Swapping residues in an antibody against Enhancer of rudimentary homolog

The starting design is an antibody Fv set against Enhancer of rudimentary homolog from Batrachochytrium dendrobatidis. Every structure here is predicted, and every binding outcome is computed from those structures rather than measured.

Target: MERQTRSWVEQGMKGTLKKDQHTILLLQAETTQRVWADFSTVEQAMEELISYFEHSLKEKAPNKLTLKYQIADFNRYIDTTPDIGCLVFDHETKSYVPHDKTWIKKQVFTMLRGIVVNK

Starting design: VH: EVQLVESGGGLVQPGGSLRLSCAASGFTLSDSRIHWVRQAPGKGLEWVASIRPYFGTTSYADSVKGRFTISADTSKNTAYLQMNSLRAEDTAVYYCARDHYSLTGDIVEVTQGIFEYWGQGTLVTVSS VL: DIQMTQSPSSLSASVGDRVTITCRASQSFYLYVAWYQQKPGKAPKLLIYSDTSLLSGVPSRFSGSRSGTDFTLTISSLQPEDFATYYCQQGRFRPFTFGQGTKVEIK

The predicted pose of the binder on its target:
């Protein structure tokens, strides 16, 4: 166990997954159960969070094969969800930096709008 | 009509490399997520990798992470799976599969990890 | 990872029989299940999405249901063309996972 943190920090620093920003999502679902997951990049974590939102829409319209929503609908999901947070590894400080709902919404907005605005 | 056509399978030695292609027609690749799913002879289905071509966002099963790379060329409407450091346990039929994912303006349309469309598969055999 | 445990691994039944295939997920939280039919030498074909919803063109003899972590595919009256292997699948959490399959043989 003592080598676990050093192991994937070293793996991330070598750019195994390109961006090397190990990211932990913390989410309280609509039930009382908390879940967490870790990801090699911020982008992967945000994509998974988008997937959680999309499943919440699916629960309201289970017979529809295709979901349709606006980016603003995601923002409302984040604002109304009891607890969502994110820990991102900072190579400079060798520690995890916590991020709140506002930061998360900005990351997702940039990702979704990146298709439209081009990077 | 939506079609996915895999190619590039074949016989390769352990430690070798192979590149699979998934040519798409009847839809724009950037409006999709593309997945590779494999099936070893006589075995079940195993998800391998996914890409959202418009973002270039990728994900991989642990069994292939670091060895396989999924990519897409939207100008050719084609996705790829570069397979390096191949092992005998990578022997399988490799299927390309699609779910719908598009963004028009601020409106997202998505089918959420459901593989509605599949190609015919291409066989990869890793053997001495 | 979400494990999908399918049972039985195989079964034999007569034309007209009611056939039930069960898939148990290691958790049911925010999980939706799809069912696929695969015939020898062919790619899988989607039958059911979101636990219970039939894809357009799928015969009404196929149905899906859920109870907690148990997901069920039912064929109300088995037909000769239903000889195939059936897979359940979750696409909510990566890695996306399939059940190990159920081979249905017609007597």
């Amino acid at each position: 166990m003592e080598r676990q943190t050093r192991s994937w920090v070293e793996q991330g620093m070598k750019g195994t997954l390109k961006k090397d920003q190990h990211t932990i999502l913390l989410l309280q679902a609509e039930t009382t159960q908390r879940v967490w997951a870790d990801f090699s990049t911020v982008e992967q974590a945000m994509e998974e969070l988008i997937s959680y939102f999309e499943h919440s829409l699916k629960e309201k319209a289970p017979n529809k094969l295709t979901l349709k929503y606006q980016i603003a609908d995601f923002n409302r999901y984040i604002d109304t969800t009891p607890d969502i947070g994110c820990l991102v590894f900072d190579h400079e400080t060798k520690s995890y930096v916590p991020h709140d709902k506002t930061w998360i919404k900005k990351q997702v907005f940039t990702m979704l709008r990146g298709i439209v605005v081009n990077k | 009509e939506v079609q996915l056509v895999e190619s590039g399978g074949g016989l390769v030695q352990p430690g070798g490399s192979l590149r699979l292609s998934c040519a798409a027609s009847g839809f724009t690749l950037s409006d999709s997520r593309i997945h590779w799913v494999r099936q070893a002879p006589g075995k079940g289905l195993e998800w391998v990798a996914s890409i959202r071509p418009y973002f270039g966002t990728t994900s991989y099963a642990d069994s292939v992470k670091g060895r396989f790379t999924i990519s897409a060329d939207t100008s050719k409407n084609t996705a790829y799976l570069q397979m390096n450091s191949l092992r005998a346990e990578d022997t399988a039929v490799y299927y390309c599969a699609r779910d719908h994912y598009s963004l028009t303006g601020d409106i997202v349309e998505v089918t959420q990890g459901i593989f509605e469309y599949w190609g015919q598969g291409t066989l990869v055999t890793v053997s001495s | 990872d979400i494990q999908m445990t399918q049972s039985p691994s195989s079964l034999s039944a007569s034309v007209g029989d009611r056939v039930t295939i069960t898939c148990r997920a290691s958790q049911s939280f925010y999980l939706y299940v799809a069912w696929y039919q695969q015939k020898p030498g062919k790619a899988p074909k989607l039958l059911i999405y979101s636990d219970t919803s039939l894809l357009s063109g799928v015969p009404s003899r196929f149905s899906g249901s859920r109870s907690g972590t148990d997901f069920t595919l039912t064929i109300s009256s088995l037909q000769p063309e239903d000889f195939a292997t059936y897979y359940c699948q979750q696409g909510r959490f990566r890695p996306f996972t399939f059940g190990q399959g159920t081979k249905v043989e017609i007597k």

Numbering is sequential along each chain. Heavy CDR3 lies alongside a target strand, with heavy D106, V108 and V110 forming backbone hydrogen bonds to target I71, Y69 and L67. The light chain meets the target helix around H55 and the loop around N63. Each round changes the incumbent, the best design so far.

Round 1. Is light Y49S predicted to be a gain-of-affinity swap? This framework tyrosine hydrogen-bonds to the backbone of target N63 and rests on target L65. Result: No, predicted affinity drops. Serine still touches target L65, but the hydrogen bond goes and the pose shifts. It is probably too short to anchor this loop.

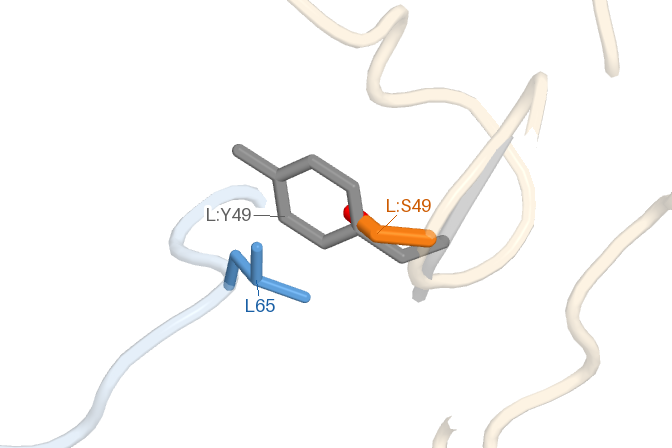
Light Y49S beside target L65, with the old binder overlaid on the new pose, the old side chain gray, the new orange and the target blue. Here and below, any dashes link polar atoms that lie close in one sampled model; only those that persist from model to model count as bonds in the text.

Round 2. Should I prioritize heavy Y101N/L103W when choosing binders to make? Both CDR3 residues graze target L112, and the leucine also brushes target I115 and V116. Result: No, predicted binding falls. In a shifted pose, tryptophan lies against target L112 and I115, while asparagine finds no lasting partner. Either swap could be responsible.

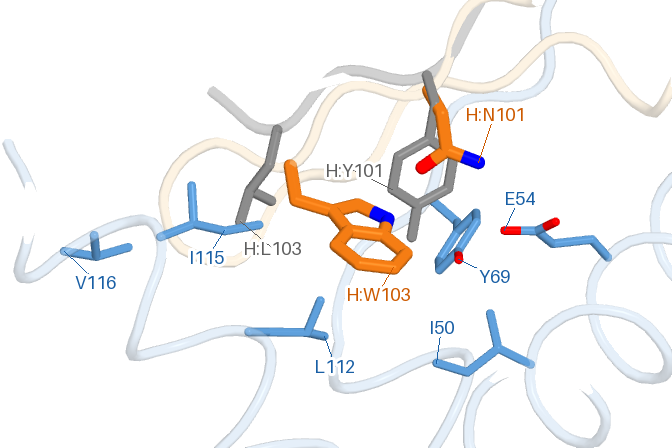
Heavy Y101N/L103W with target L112, I115 and V116.

Round 3. Does heavy Y54R make the modelled association less stable? This CDR2 tyrosine has no consistent target contact. Result: No, it is predicted to become more stable, and the swap enters the incumbent. Arginine lies against target L112 and hydrogen-bonds to its backbone. The pose shifts, bringing heavy F55 onto target E47 and I50. A long, flexible hydrogen-bond donor plausibly suits the carbonyls at this helix end.

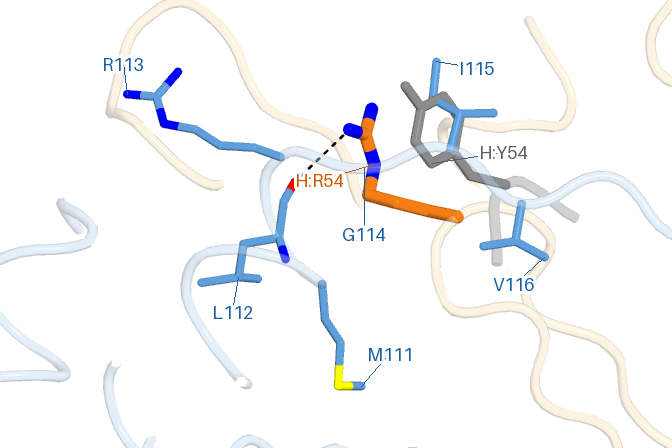
Heavy Y54R near target L112, R113 and G114, with the old binder overlaid on the new pose.

Round 4. What does heavy I107T/light Y32F do to binding? The CDR3 isoleucine skims target K68, Y69 and Q70, while the CDR1 tyrosine rests on target H55 and K58. Result: It strengthens predicted binding, and both swaps carry forward. Threonine hydrogen-bonds to target Q70 and phenylalanine adds contact with target E59, although heavy R54 loses its bond to target L112. Either the polar partner on the strand or the broader ring contact could explain the gain.

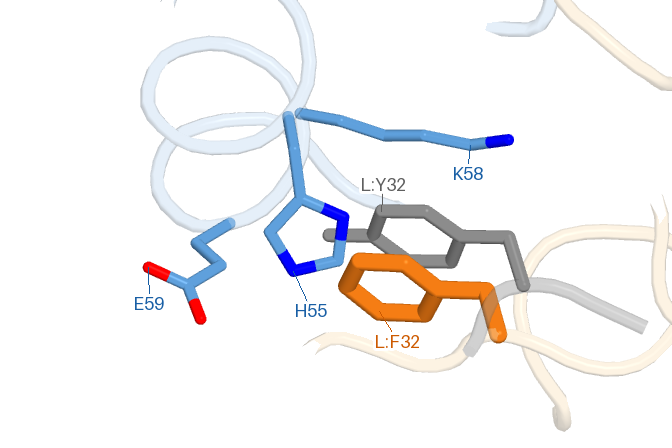
Light Y32F with target H55, K58 and E59.

Round 5. Is heavy G105W/V110H/T111V harmful or helpful? In CDR3, the glycine backbone bonds to target R113, valine contacts target E54 and L67, and threonine contacts target L65 and T66. Result: Very harmful, by prediction. The model cannot place this binder reliably, so its contacts are unknown. Added bulk may disrupt the strand pairing, but no single swap can be blamed.

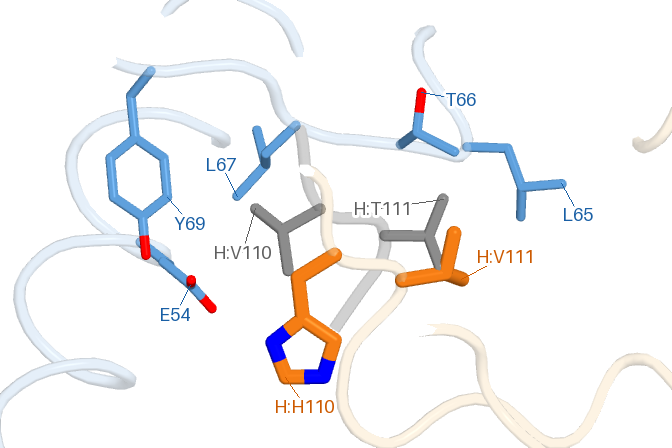
Heavy V110H/T111V with target E54, L65, T66 and L67.

Round 6. Does heavy R33Y/light G91T bring a predicted gain in affinity? The CDR1 arginine just reaches target E47, and the CDR3 glycine has no regular partner. Result: No, computed affinity is about the same, and the incumbent stays. Tyrosine hydrogen-bonds to target E47, and the threonine backbone to target H55. Losses elsewhere, including light R92's salt bridge to target E48, may offset these bonds.

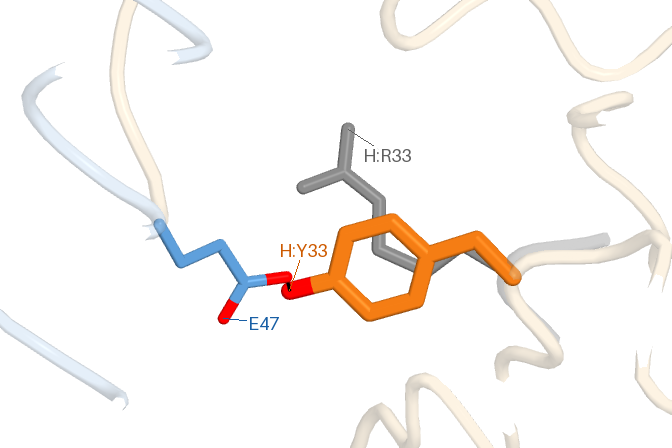
Heavy R33Y beside target E47.

Round 7. Should I prioritize heavy Y101F? In the incumbent, this tyrosine leans on target L112 and bonds to its backbone. Result: No particular reason; predicted binding is essentially unchanged, and the swap is left out. Phenylalanine keeps the packing, while heavy R54 picks up a bond to that backbone. The hydroxyl seems dispensable here.

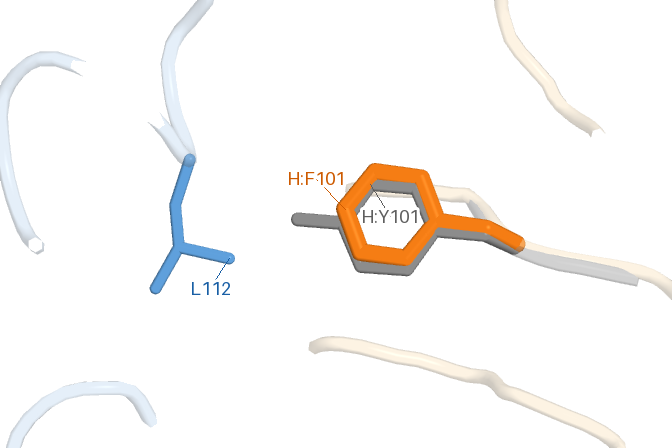
Heavy Y101F beside target L112.

Round 8. Does light R92F make the modelled association less stable? This CDR3 arginine forms a salt bridge with target E48 and touches target S51. Result: No, predicted stability is about the same, and the incumbent stands. The ring covers target S51, Y52 and H55, perhaps repaying the lost charge pair with aromatic packing.

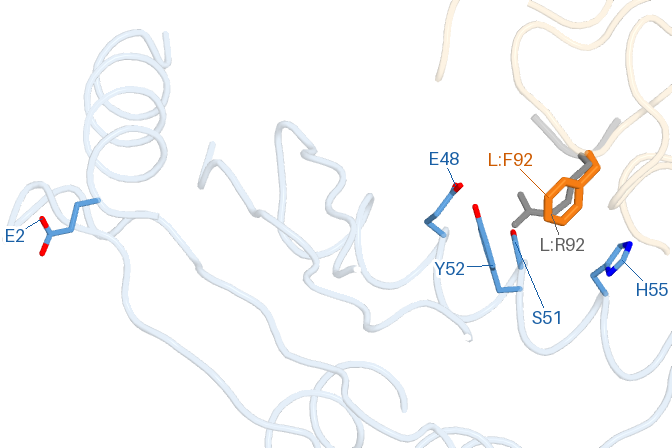
Light R92F with target E48, S51, Y52 and H55.

Round 9. What does heavy R54Y/heavy V108T/light F29Y do to binding? The arginine now bonds to the backbone of target R113 and touches target G114. Valine pairs with target Y69, and the CDR1 phenylalanine grazes target Q33. Result: It greatly weakens predicted binding, so none is kept. Heavy Y54 meets target V116, threonine keeps the strand contacts, and light Y29 brushes target V35. Heavy F55 leaves target E47 and I50. Undoing round 3 probably contributes, though the other swaps may too.

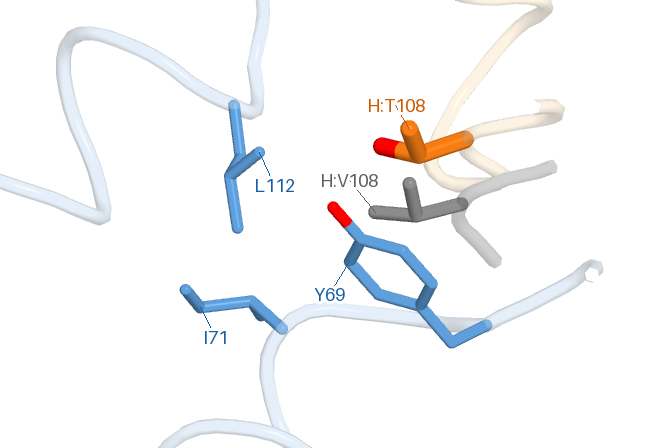
Heavy V108T with target Y69, I71 and L112.

Round 10. Is heavy V110T harmful or helpful? Valine sits against target E54 and L67, pairing with the latter's backbone. Result: Harmful, the model suggests, and it is dropped. Threonine holds target L67 but loses target E54, and light R92's salt bridge also goes. The two side chains are similar in size, so this site appears to prefer a methyl to a hydroxyl.

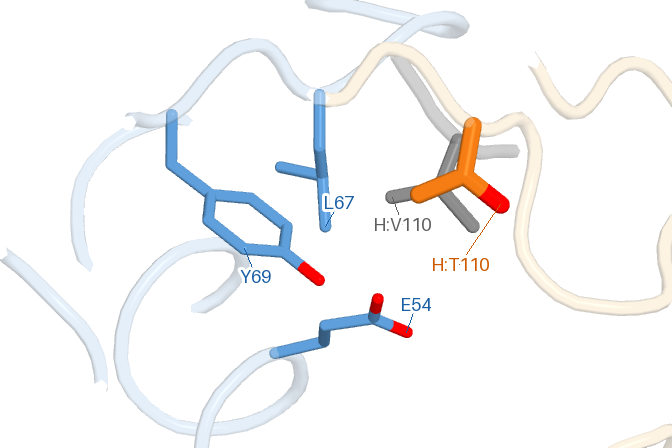
Heavy V110T with target E54, L67 and Y69.

Round 11. Is heavy P53L/light Y30R expected to raise affinity? The CDR2 proline makes no lasting contact, while the CDR1 tyrosine lies on target Y52 and H55. Result: No, predicted affinity hardly moves, and the incumbent remains. Leucine grazes target N118. Arginine keeps the tyrosine's partners, bonds to the backbone of target Y52 and forms a salt bridge with target E59. Heavy Y101 gains bonds to target E54 and Y69. The contacts do not explain the flat outcome.

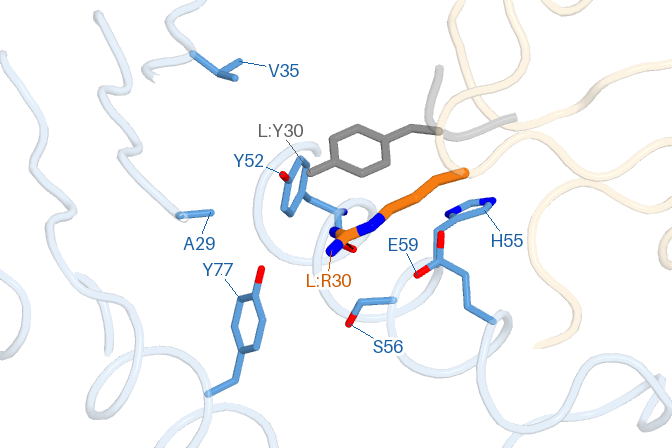
Light Y30R with target Y52, H55, S56 and E59.

Round 12. Should I prioritize heavy L103V/light G91T/light R92F? Leucine now contacts target I71 and R113, glycine has no regular partner, and arginine engages target E48 and S51. Result: Yes, predicted binding rises, and all three join the incumbent. Valine settles on target L112, phenylalanine meets target E54, H55 and K58, and threonine makes no consistent contact. Heavy Y101 bonds to target E54 and Y69, as in round 11. Neither light swap brought a gain in its earlier round, so the smaller valine or the combination may improve the fit.

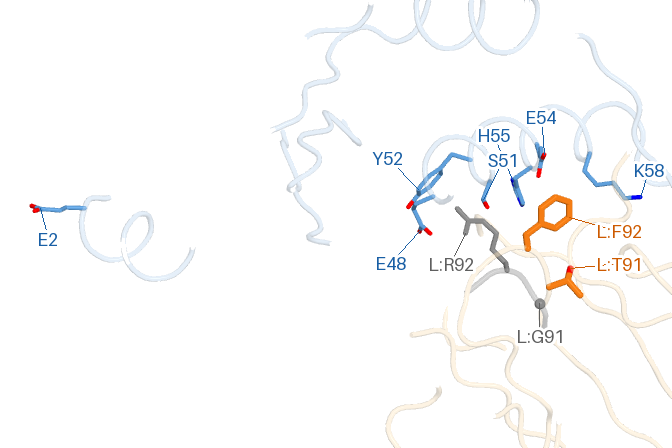
Light G91T/R92F with target E54, H55 and K58.

Round 13. Does heavy Q112V make the modelled association less stable? This CDR3 glutamine bonds to target E54 in the starting design but has no firm contact in the incumbent. Result: No, computed stability is much the same, and the swap is not kept. Valine only skims target E54, suggesting that this position now contributes little.

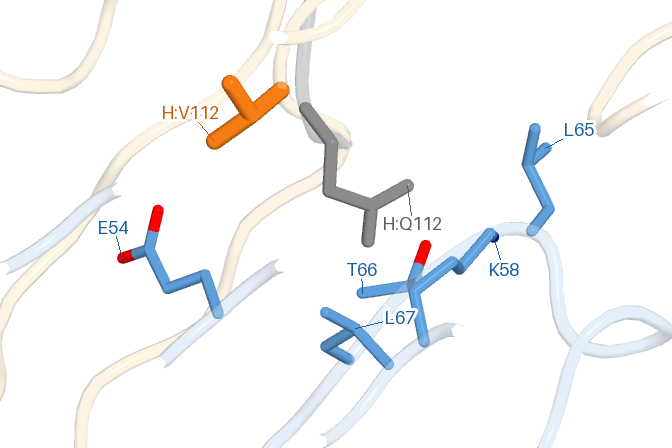
Heavy Q112V with target E54, K58 and L67.

Round 14. What does heavy D106M/V110N/E116V do to binding? In CDR3, aspartate pairs with target I71 and forms a salt bridge to target R113. Valine contacts target E54 and L67, and glutamate brushes target L65. Result: It sharply weakens predicted binding, and the incumbent stays. Backbone pairing survives, methionine reaches target F109, asparagine bonds to target E54, and heavy V116 remains peripheral. However, the salt bridge goes, as does heavy Y101's hold on target E54. The lost charge and a polar residue at heavy 110 are both plausible causes.

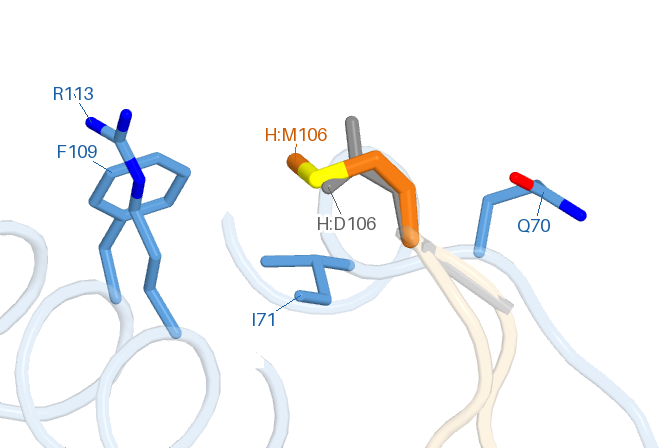
Heavy D106M with target I71, F109 and R113.

The best design is the incumbent from round 12, carrying heavy Y54R/L103V/I107T and light Y32F/G91T/R92F. It is predicted to bind far better than the start, with a confidently modelled interface.

Final design: VH: EVQLVESGGGLVQPGGSLRLSCAASGFTLSDSRIHWVRQAPGKGLEWVASIRPRFGTTSYADSVKGRFTISADTSKNTAYLQMNSLRAEDTAVYYCARDHYSVTGDTVEVTQGIFEYWGQGTLVTVSS VL: DIQMTQSPSSLSASVGDRVTITCRASQSFYLFVAWYQQKPGKAPKLLIYSDTSLLSGVPSRFSGSRSGTDFTLTISSLQPEDFATYYCQQTFFRPFTFGQGTKVEIK

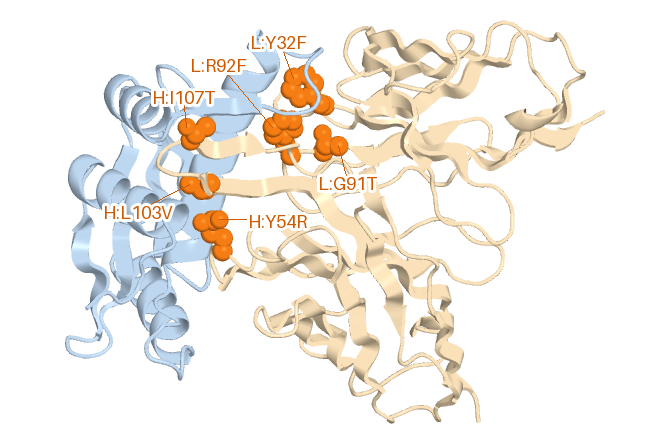
The final complex, with the target pale blue, the binder pale orange and side chains that differ from the start as orange spheres.

The predictions favor a heavy CDR3 paired with the backbone of target L67, Y69 and I71, with nonpolar valine at heavy 110. They also favor arginine at heavy 54, reaching the helix end at target L112, and tyrosine at light 49, bonding to the target loop. Less certainly, because the evidence comes from combined swaps, they favor an acid at heavy 106 facing target R113, threonine at heavy 107 facing target Q70, valines at heavy 103 and 108, an aromatic ring at heavy 101, and phenylalanines at light 32 and 92 against target H55 and K58. They argue against shrinking light 49 to serine, making heavy 110 polar, or assuming that extra hydrogen bonds alone will improve a design.